The target is an RES family NAD+ phosphorylase from an unclassified Synechococcus, possibly a single domain of it: MSTGHRIWRIATQGPSWQADDLSGLGAAQDPGRWNSLGVPVVYTSGSIALACLETLVHISGDLSLPLQRWLVEIDIPLEHWQQRTILQPEDCSGWSACPPEPPSCAWGSQWLASRRALLAQVPSVIIPEEANLLINPGHPACNLLQPTVVRRWTYDTRLI

The starting design is an 87-residue minibinder: DYLEDLAREVSEEYGLDDDDRYQVELTVKSARHMFGREAFENATADEFEDFLDQRRAKAAEYGQEYSEDVIDAMQEVLELAAERDAQ

Computed backbone of the complex, before any changes:
């Protein structure tokens, strides 16, 4: 029974990790917009459609690989949803740069180090009216999350 | 876009299942995007082979392998697509 908010991730898996892994070690080795090298974080989106778009914009890397992908659902307990850090775009000048620039990485890494909340809601460069969610693997509540692998994910090839 | 039809036709010739057909189509569409128009139209068979070898090596890091039939189908579709785009 869900009593909170549902967020989504399209994930790969490999020999040493499953699609539902929440360690954030993949992002630590290959940073995104909101984390620095060596800093674990889990990237998710507020909707499945946004998760799909977020993976598609990185086509030069991930989509050209013949990787199996999986749709992962993560139910966030109401308490932690209500306590999430919400980044307003005006509070992080330069957050929308392409490619990402130091201000967004610095903000995300400082937030992760603080461990002040399980989640941060950050704007999406693709659809600014919607949000992505960062999960902090270092937050004590992360161990209570029970992600669900919903199904294998395949893209409609017309999108490519 | 003719790539969907081409990938399907070649995949059927190799008797590939639906998962493999998807991978063939995904790979060739991604390759055309990654190379860019001019480089793709002018790519040699050796350049496509090298591209596929690099992708196989990367997929192996994820514990995923392609059958030779899938690799051969990908190579054939890439070569045929490049020839068509060059016309």

The site spans the target's loop from I59 to Q68, the nearby T12 and W17, and its tail from R152 to I160. The binder's second helix meets both loop and tail, while its fourth helix and the turn after it lie along the loop. All structures and outcomes here are computed, and none comes from an experiment.

## Around position 62

What do E4D, A59V, Y62R and Q64S do? Binder E4 grazes target T157 and R158, A59 rests on P66, Y62 lies against T12, W17 and L67, and Q64 meets L67 and hydrogen-bonds to Q68's backbone.

Predicted affinity decreases sharply, and the candidate has no reliable placement. Losing an aromatic ring beside W17 and L67 may contribute, but no substitution is isolated.

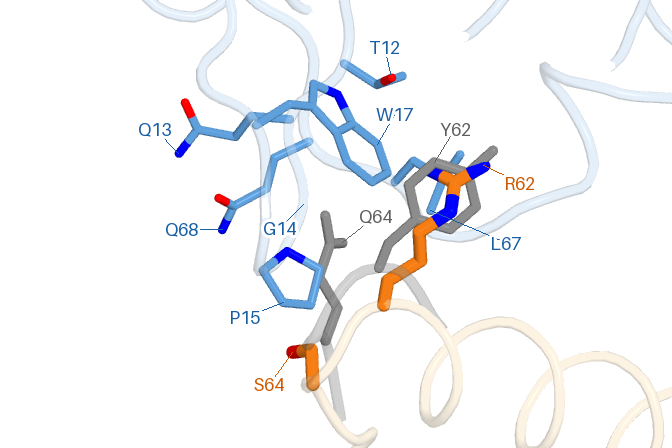
Y62R and Q64S are overlaid on the earlier pose near target W17, L67 and Q68, with old side chains gray, new ones orange and target residues blue. These views use one predicted model apiece and draw its polar contacts as dashes; the discussion ignores those that don't recur across predictions.

## Arginine at 33

How does H33R fare, replacing a binder histidine that touches target I59?

It is expected to enhance affinity and becomes the working design. R33 hydrogen-bonds to the backbone of target I160, and binder R55 gains contact with P66. Arginine's long, positive side chain plausibly suits the exposed oxygens at the end of the target chain.

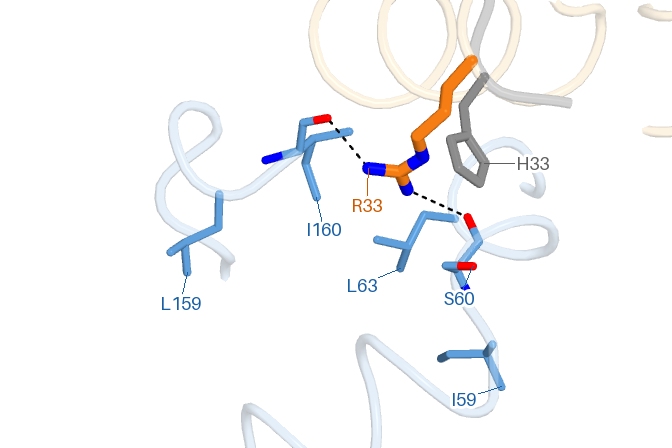
H33R is shown with target I59, S60 and I160.

## Leucine at 30

What follows from S30L, where the binder's serine sits against target L63 and S64?

Predicted affinity is essentially unchanged, and serine stays. L30 reaches target L63, L67 and I160, but binder R33 and R55 lose their hydrogen bonds to I160 and S64. Gains and losses may cancel.

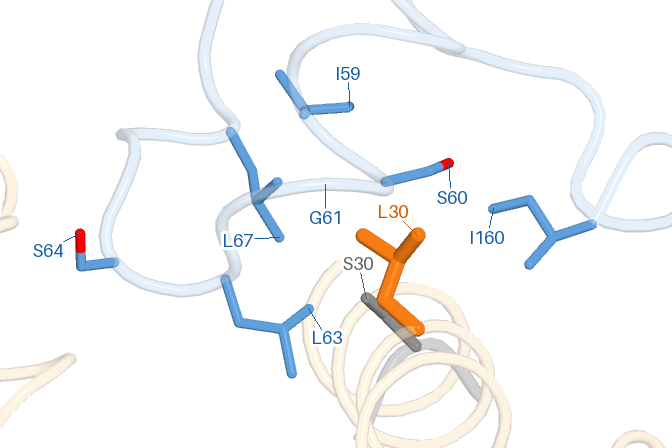
S30L is shown among target L63, S64, L67 and I160.

## Charges on two helices

What about D19E, A31E, R33Y and E61R together? Binder D19 forms a salt bridge with target R152, R33 bonds to I160's backbone, and A31 and E61 only brush S64 and P15, respectively.

This candidate ranks far lower, with no dependable bound structure. Removing the favorable R33 could matter, though the other charge changes cannot be excluded.

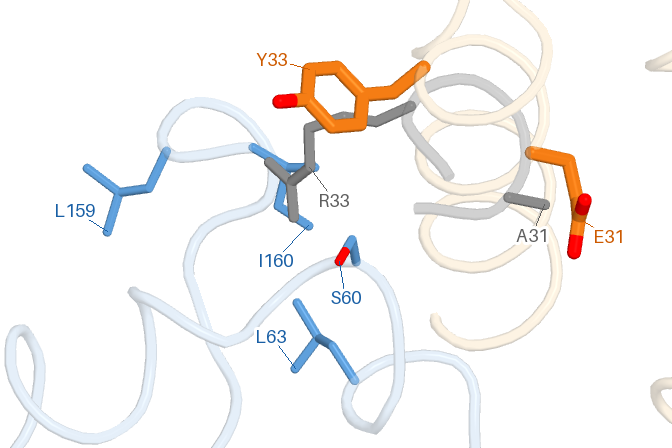
R33Y and A31E are shown near target S60, L63 and I160.

## Positions 4, 26, 30 and 66

Where do E4D, L26M, S30R and Y66D lead? Binder E4 skims target T157 and R158, L26 touches I160, S30 meets L63 and S64, and Y66 leans on P66 and bonds to its backbone.

The set is expected to reduce affinity and is dropped. The binder shifts: M26 spreads across target L67, Y155, T157 and I160, and R30 bonds to the backbones of I59, D62 and L63. Neither new aspartate holds a contact, and binder R55 loses S64 and L65. The new contacts apparently fail to repay the displaced ones.

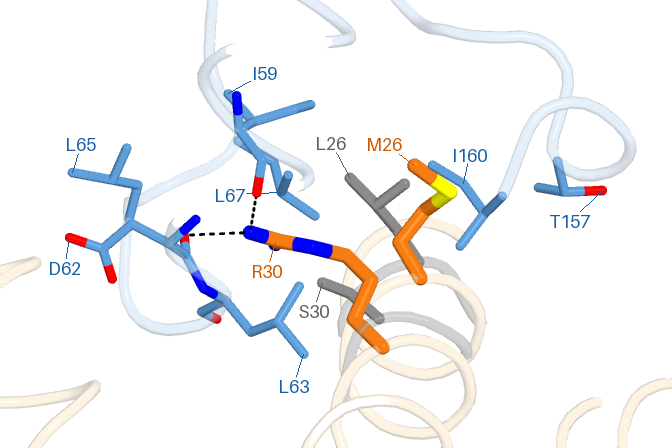
S30R and L26M are shown with target D62, L63, L67 and I160.

## Arginine at 30

What does S30R do alone, replacing the binder serine beside target L63 and S64?

Predicted affinity decreases, so serine remains. R30 touches target S60 and L65, while binder R55 again gives up S64 and L65, turning to L63. A long, charged side chain probably fits poorly against this leucine-rich loop.

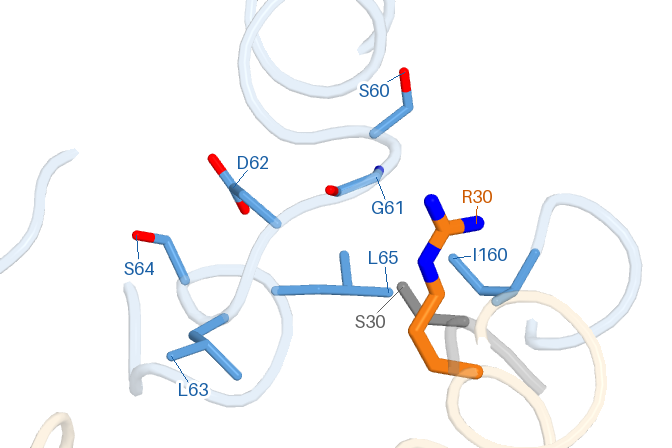
S30R is shown beside target S60, L63, S64 and L65.

## Positions 51, 58 and 64

How do F51I, K58I and Q64M compare? Binder F51 contacts target S64, K58 lies along L65, and Q64 touches L67 and Q68, bonding to the latter's backbone.

The candidate ranks much lower and cannot be placed with confidence. Methionine lacks glutamine's hydrogen-bonding amide, and two branched isoleucines may disturb the fourth helix, but the cause is unresolved.

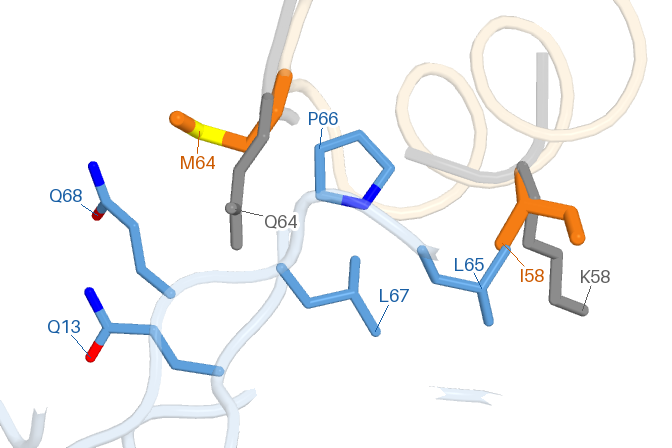
Q64M and K58I are overlaid on the earlier pose near target L65, L67 and Q68.

## Positions 30, 55 and 62

What comes of S30D, R55A and Y62E? Binder S30 meets target L63 and S64, R55 bonds to S64 and runs along L65 and P66, and Y62 covers T12, W17 and L67.

The trio is expected to reduce affinity and is not kept. D30 sits against target L65, A55 scarcely reaches L63, and E62 keeps W17 and L67 but loses T12. Placing acids against oily surfaces and shortening residue 55 could each carry a cost.

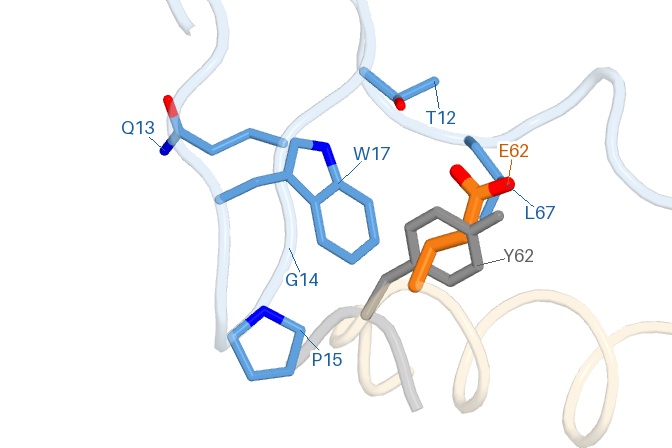
Y62E is shown with target T12, W17 and L67.

## Positions 30, 33 and 57

What happens with S30L, R33N and A57E? Binder S30 touches target L63 and S64, R33 bonds to I160's backbone, and A57 has no lasting target contact.

Predicted affinity increases, and all three enter the working design. L30 nestles against target D62, L63, L65 and P66, N33 retains the I160 bond, and binder Q23 gains a bond to P66's backbone. E57 stays clear of the target. Since S30L alone was neutral, the gain seems to depend on its companions, perhaps because leucine's packing and the I160 bond now coexist.

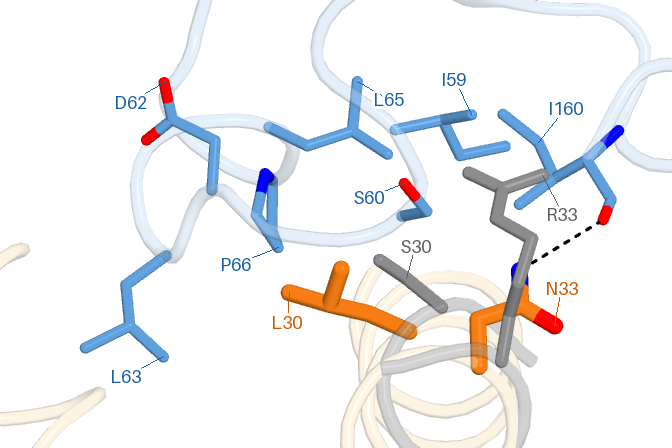
S30L and R33N are shown with target L63, L65, P66 and I160.

## Positions 7, 19, 33 and 55

How do A7V, D19E, N33R and R55I fare? Binder A7 makes no steady contact, D19 pairs with target R152, N33 bonds to I160's backbone, and R55 touches L63 and P66, bonding to L63's backbone.

This candidate ranks higher and becomes the working design. E19 keeps the salt bridge, R33 keeps the I160 bond, and V7 remains off the target. I55 rests on target L63, which binder L30 and F51 release. Isoleucine against leucine is a sensible hydrophobic match, but the contacts do not reveal which substitution helps.

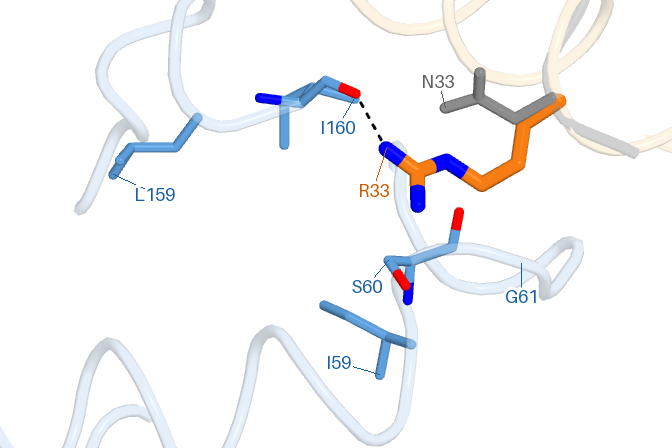
N33R is shown near target S60, G61 and I160.

## Positions 25, 26, 34 and 55

What is the effect of E25Q, L26P, M34E and I55M? Binder E25 hydrogen-bonds to target T157, L26 touches L65 and I160, M34 meets G61 and L63, and I55 also meets L63.

Predicted affinity decreases, and none is retained. Q25 touches target T157 without the bond, P26 contacts L65, P66 and I160, E34 disengages, and M55 moves to P66. Binder Y22 and K29 lose their bonds to the tail's backbone, possibly because proline distorts their helix.

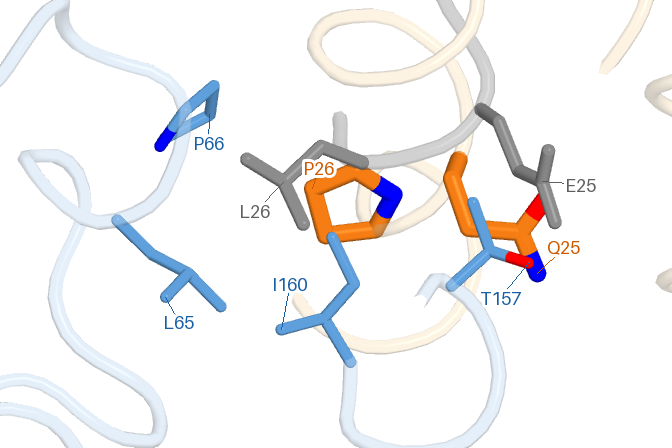
L26P and E25Q are shown with target L65, P66, T157 and I160.

## Positions 22, 26 and 33

What do Y22F, L26A and R33Q bring? Binder Y22 lies on target T154 and T157 and bonds to Y155's backbone, L26 touches L65 and I160, and R33 bonds to I160's backbone.

The ranking hardly moves, and the working design stands. F22 loses the bond but spreads onto target Y155 and I160, A26 touches L65 and P66, and Q33 only grazes S60 and G61. Binder E19 gains a bond to Q68. These additions may offset the lost hydrogen bonds.

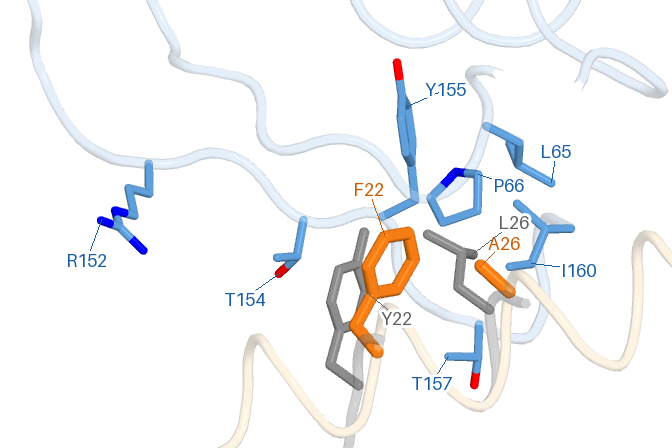
Y22F and L26A are shown with target L65, P66, Y155 and I160.

## Positions 22, 33, 51 and 55

What about Y22F, R33K, F51Y and I55V? Binder Y22 touches target T154 and T157 and bonds to Y155's backbone, R33 bonds to I160's backbone, F51 brushes L63, and I55 presses against it.

The combination is expected to reduce affinity greatly and is discarded. F22 keeps its packing without the bond, K33 bonds to target S60 and I160, and Y51 and V55 only skim L63. Looser packing there may contribute, but the contacts do not explain so large a drop.

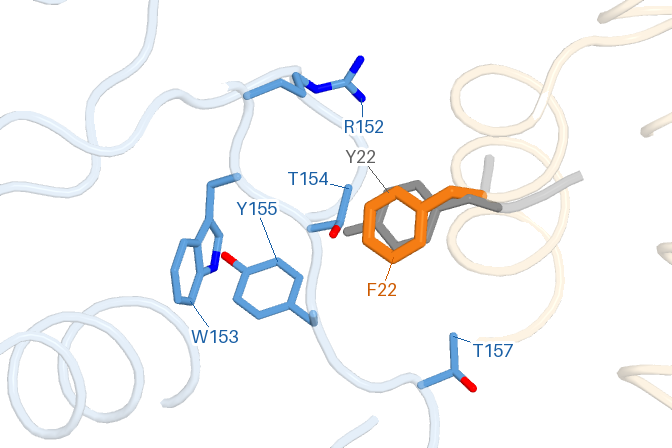
Y22F is shown beside target T154, Y155 and T157.

## Isoleucine at 25

How does E25I compare, replacing the binder glutamate that touches and hydrogen-bonds to target T157?

Predicted affinity holds about level, and glutamate stays. I25 still touches target T157, and binder E4 picks up a bond to it, which may compensate.

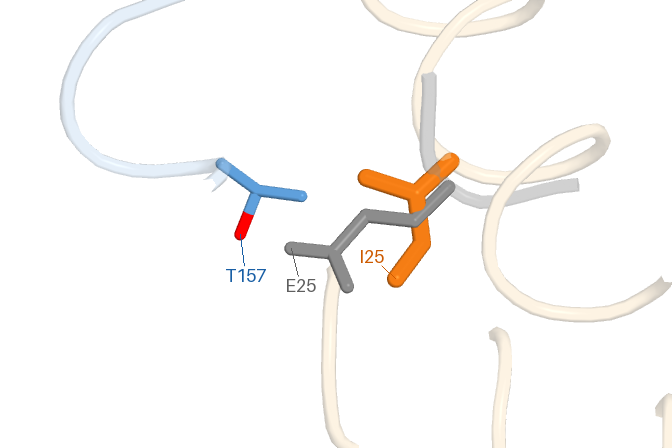
E25I is shown beside target T157.

## Tyrosine at 26

What does L26Y do, where the binder's leucine lies between target L65 and I160?

It ranks lower, so leucine remains. Y26 bonds to the backbones of target Y155, D156 and T157 and keeps I160, but leaves L65. Burying a bulky, polar-tipped ring may cost more than those bonds return.

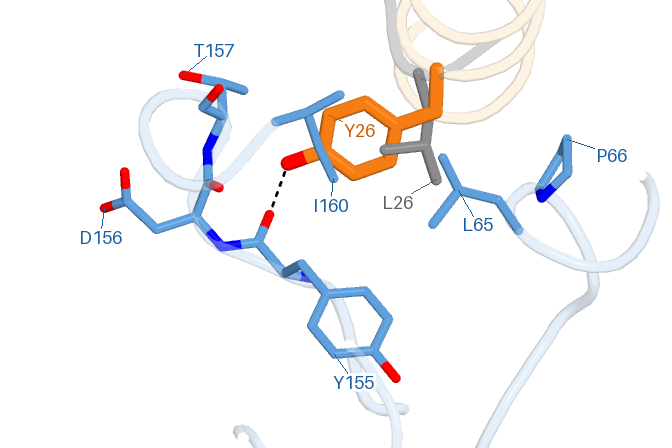
L26Y is shown with target L65, Y155, D156, T157 and I160.

## What the predictions favor

The best design carries A7V, D19E, S30L, H33R, R55I and A57E. It ranks far higher than the start, with a confidently modelled interface: DYLEDLVREVSEEYGLDDEDRYQVELTVKLARRMFGREAFENATADEFEDFLDQIREKAAEYGQEYSEDVIDAMQEVLELAAERDAQ

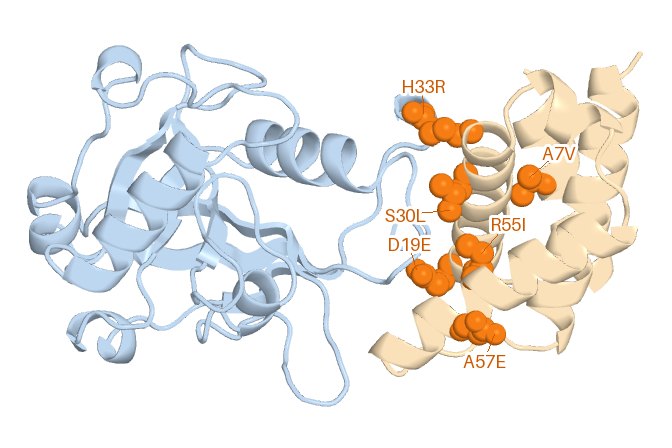
The final complex shows the target in pale blue and the binder in pale orange, with side chains that differ from the start as orange spheres.

Along the target's tail, the predictions favor an acid at binder position 19 facing R152, an aromatic ring at 22 over T154 and T157, and hydrogen-bond donors at 29 and 33 for the backbone of T157 and I160. Arginine at 33 is the only substitution with an isolated predicted gain. Position 25 accepts glutamate or isoleucine.

Against the target's L63, L65 and P66, the favored design sets hydrophobic side chains: binder L26, L30, M34 and I55. Binder Y62 covers W17 and L67, and Q64 bonds to Q68's backbone; candidates replacing either rank lower, though always with other substitutions present.

The clearest things to avoid are arginine at 30 and tyrosine at 26. Proline at 26 and acids at 30, 34 or 62 are also suspect, on evidence from combinations only. Extra hydrogen bonds alone do not ensure higher predicted affinity at this site.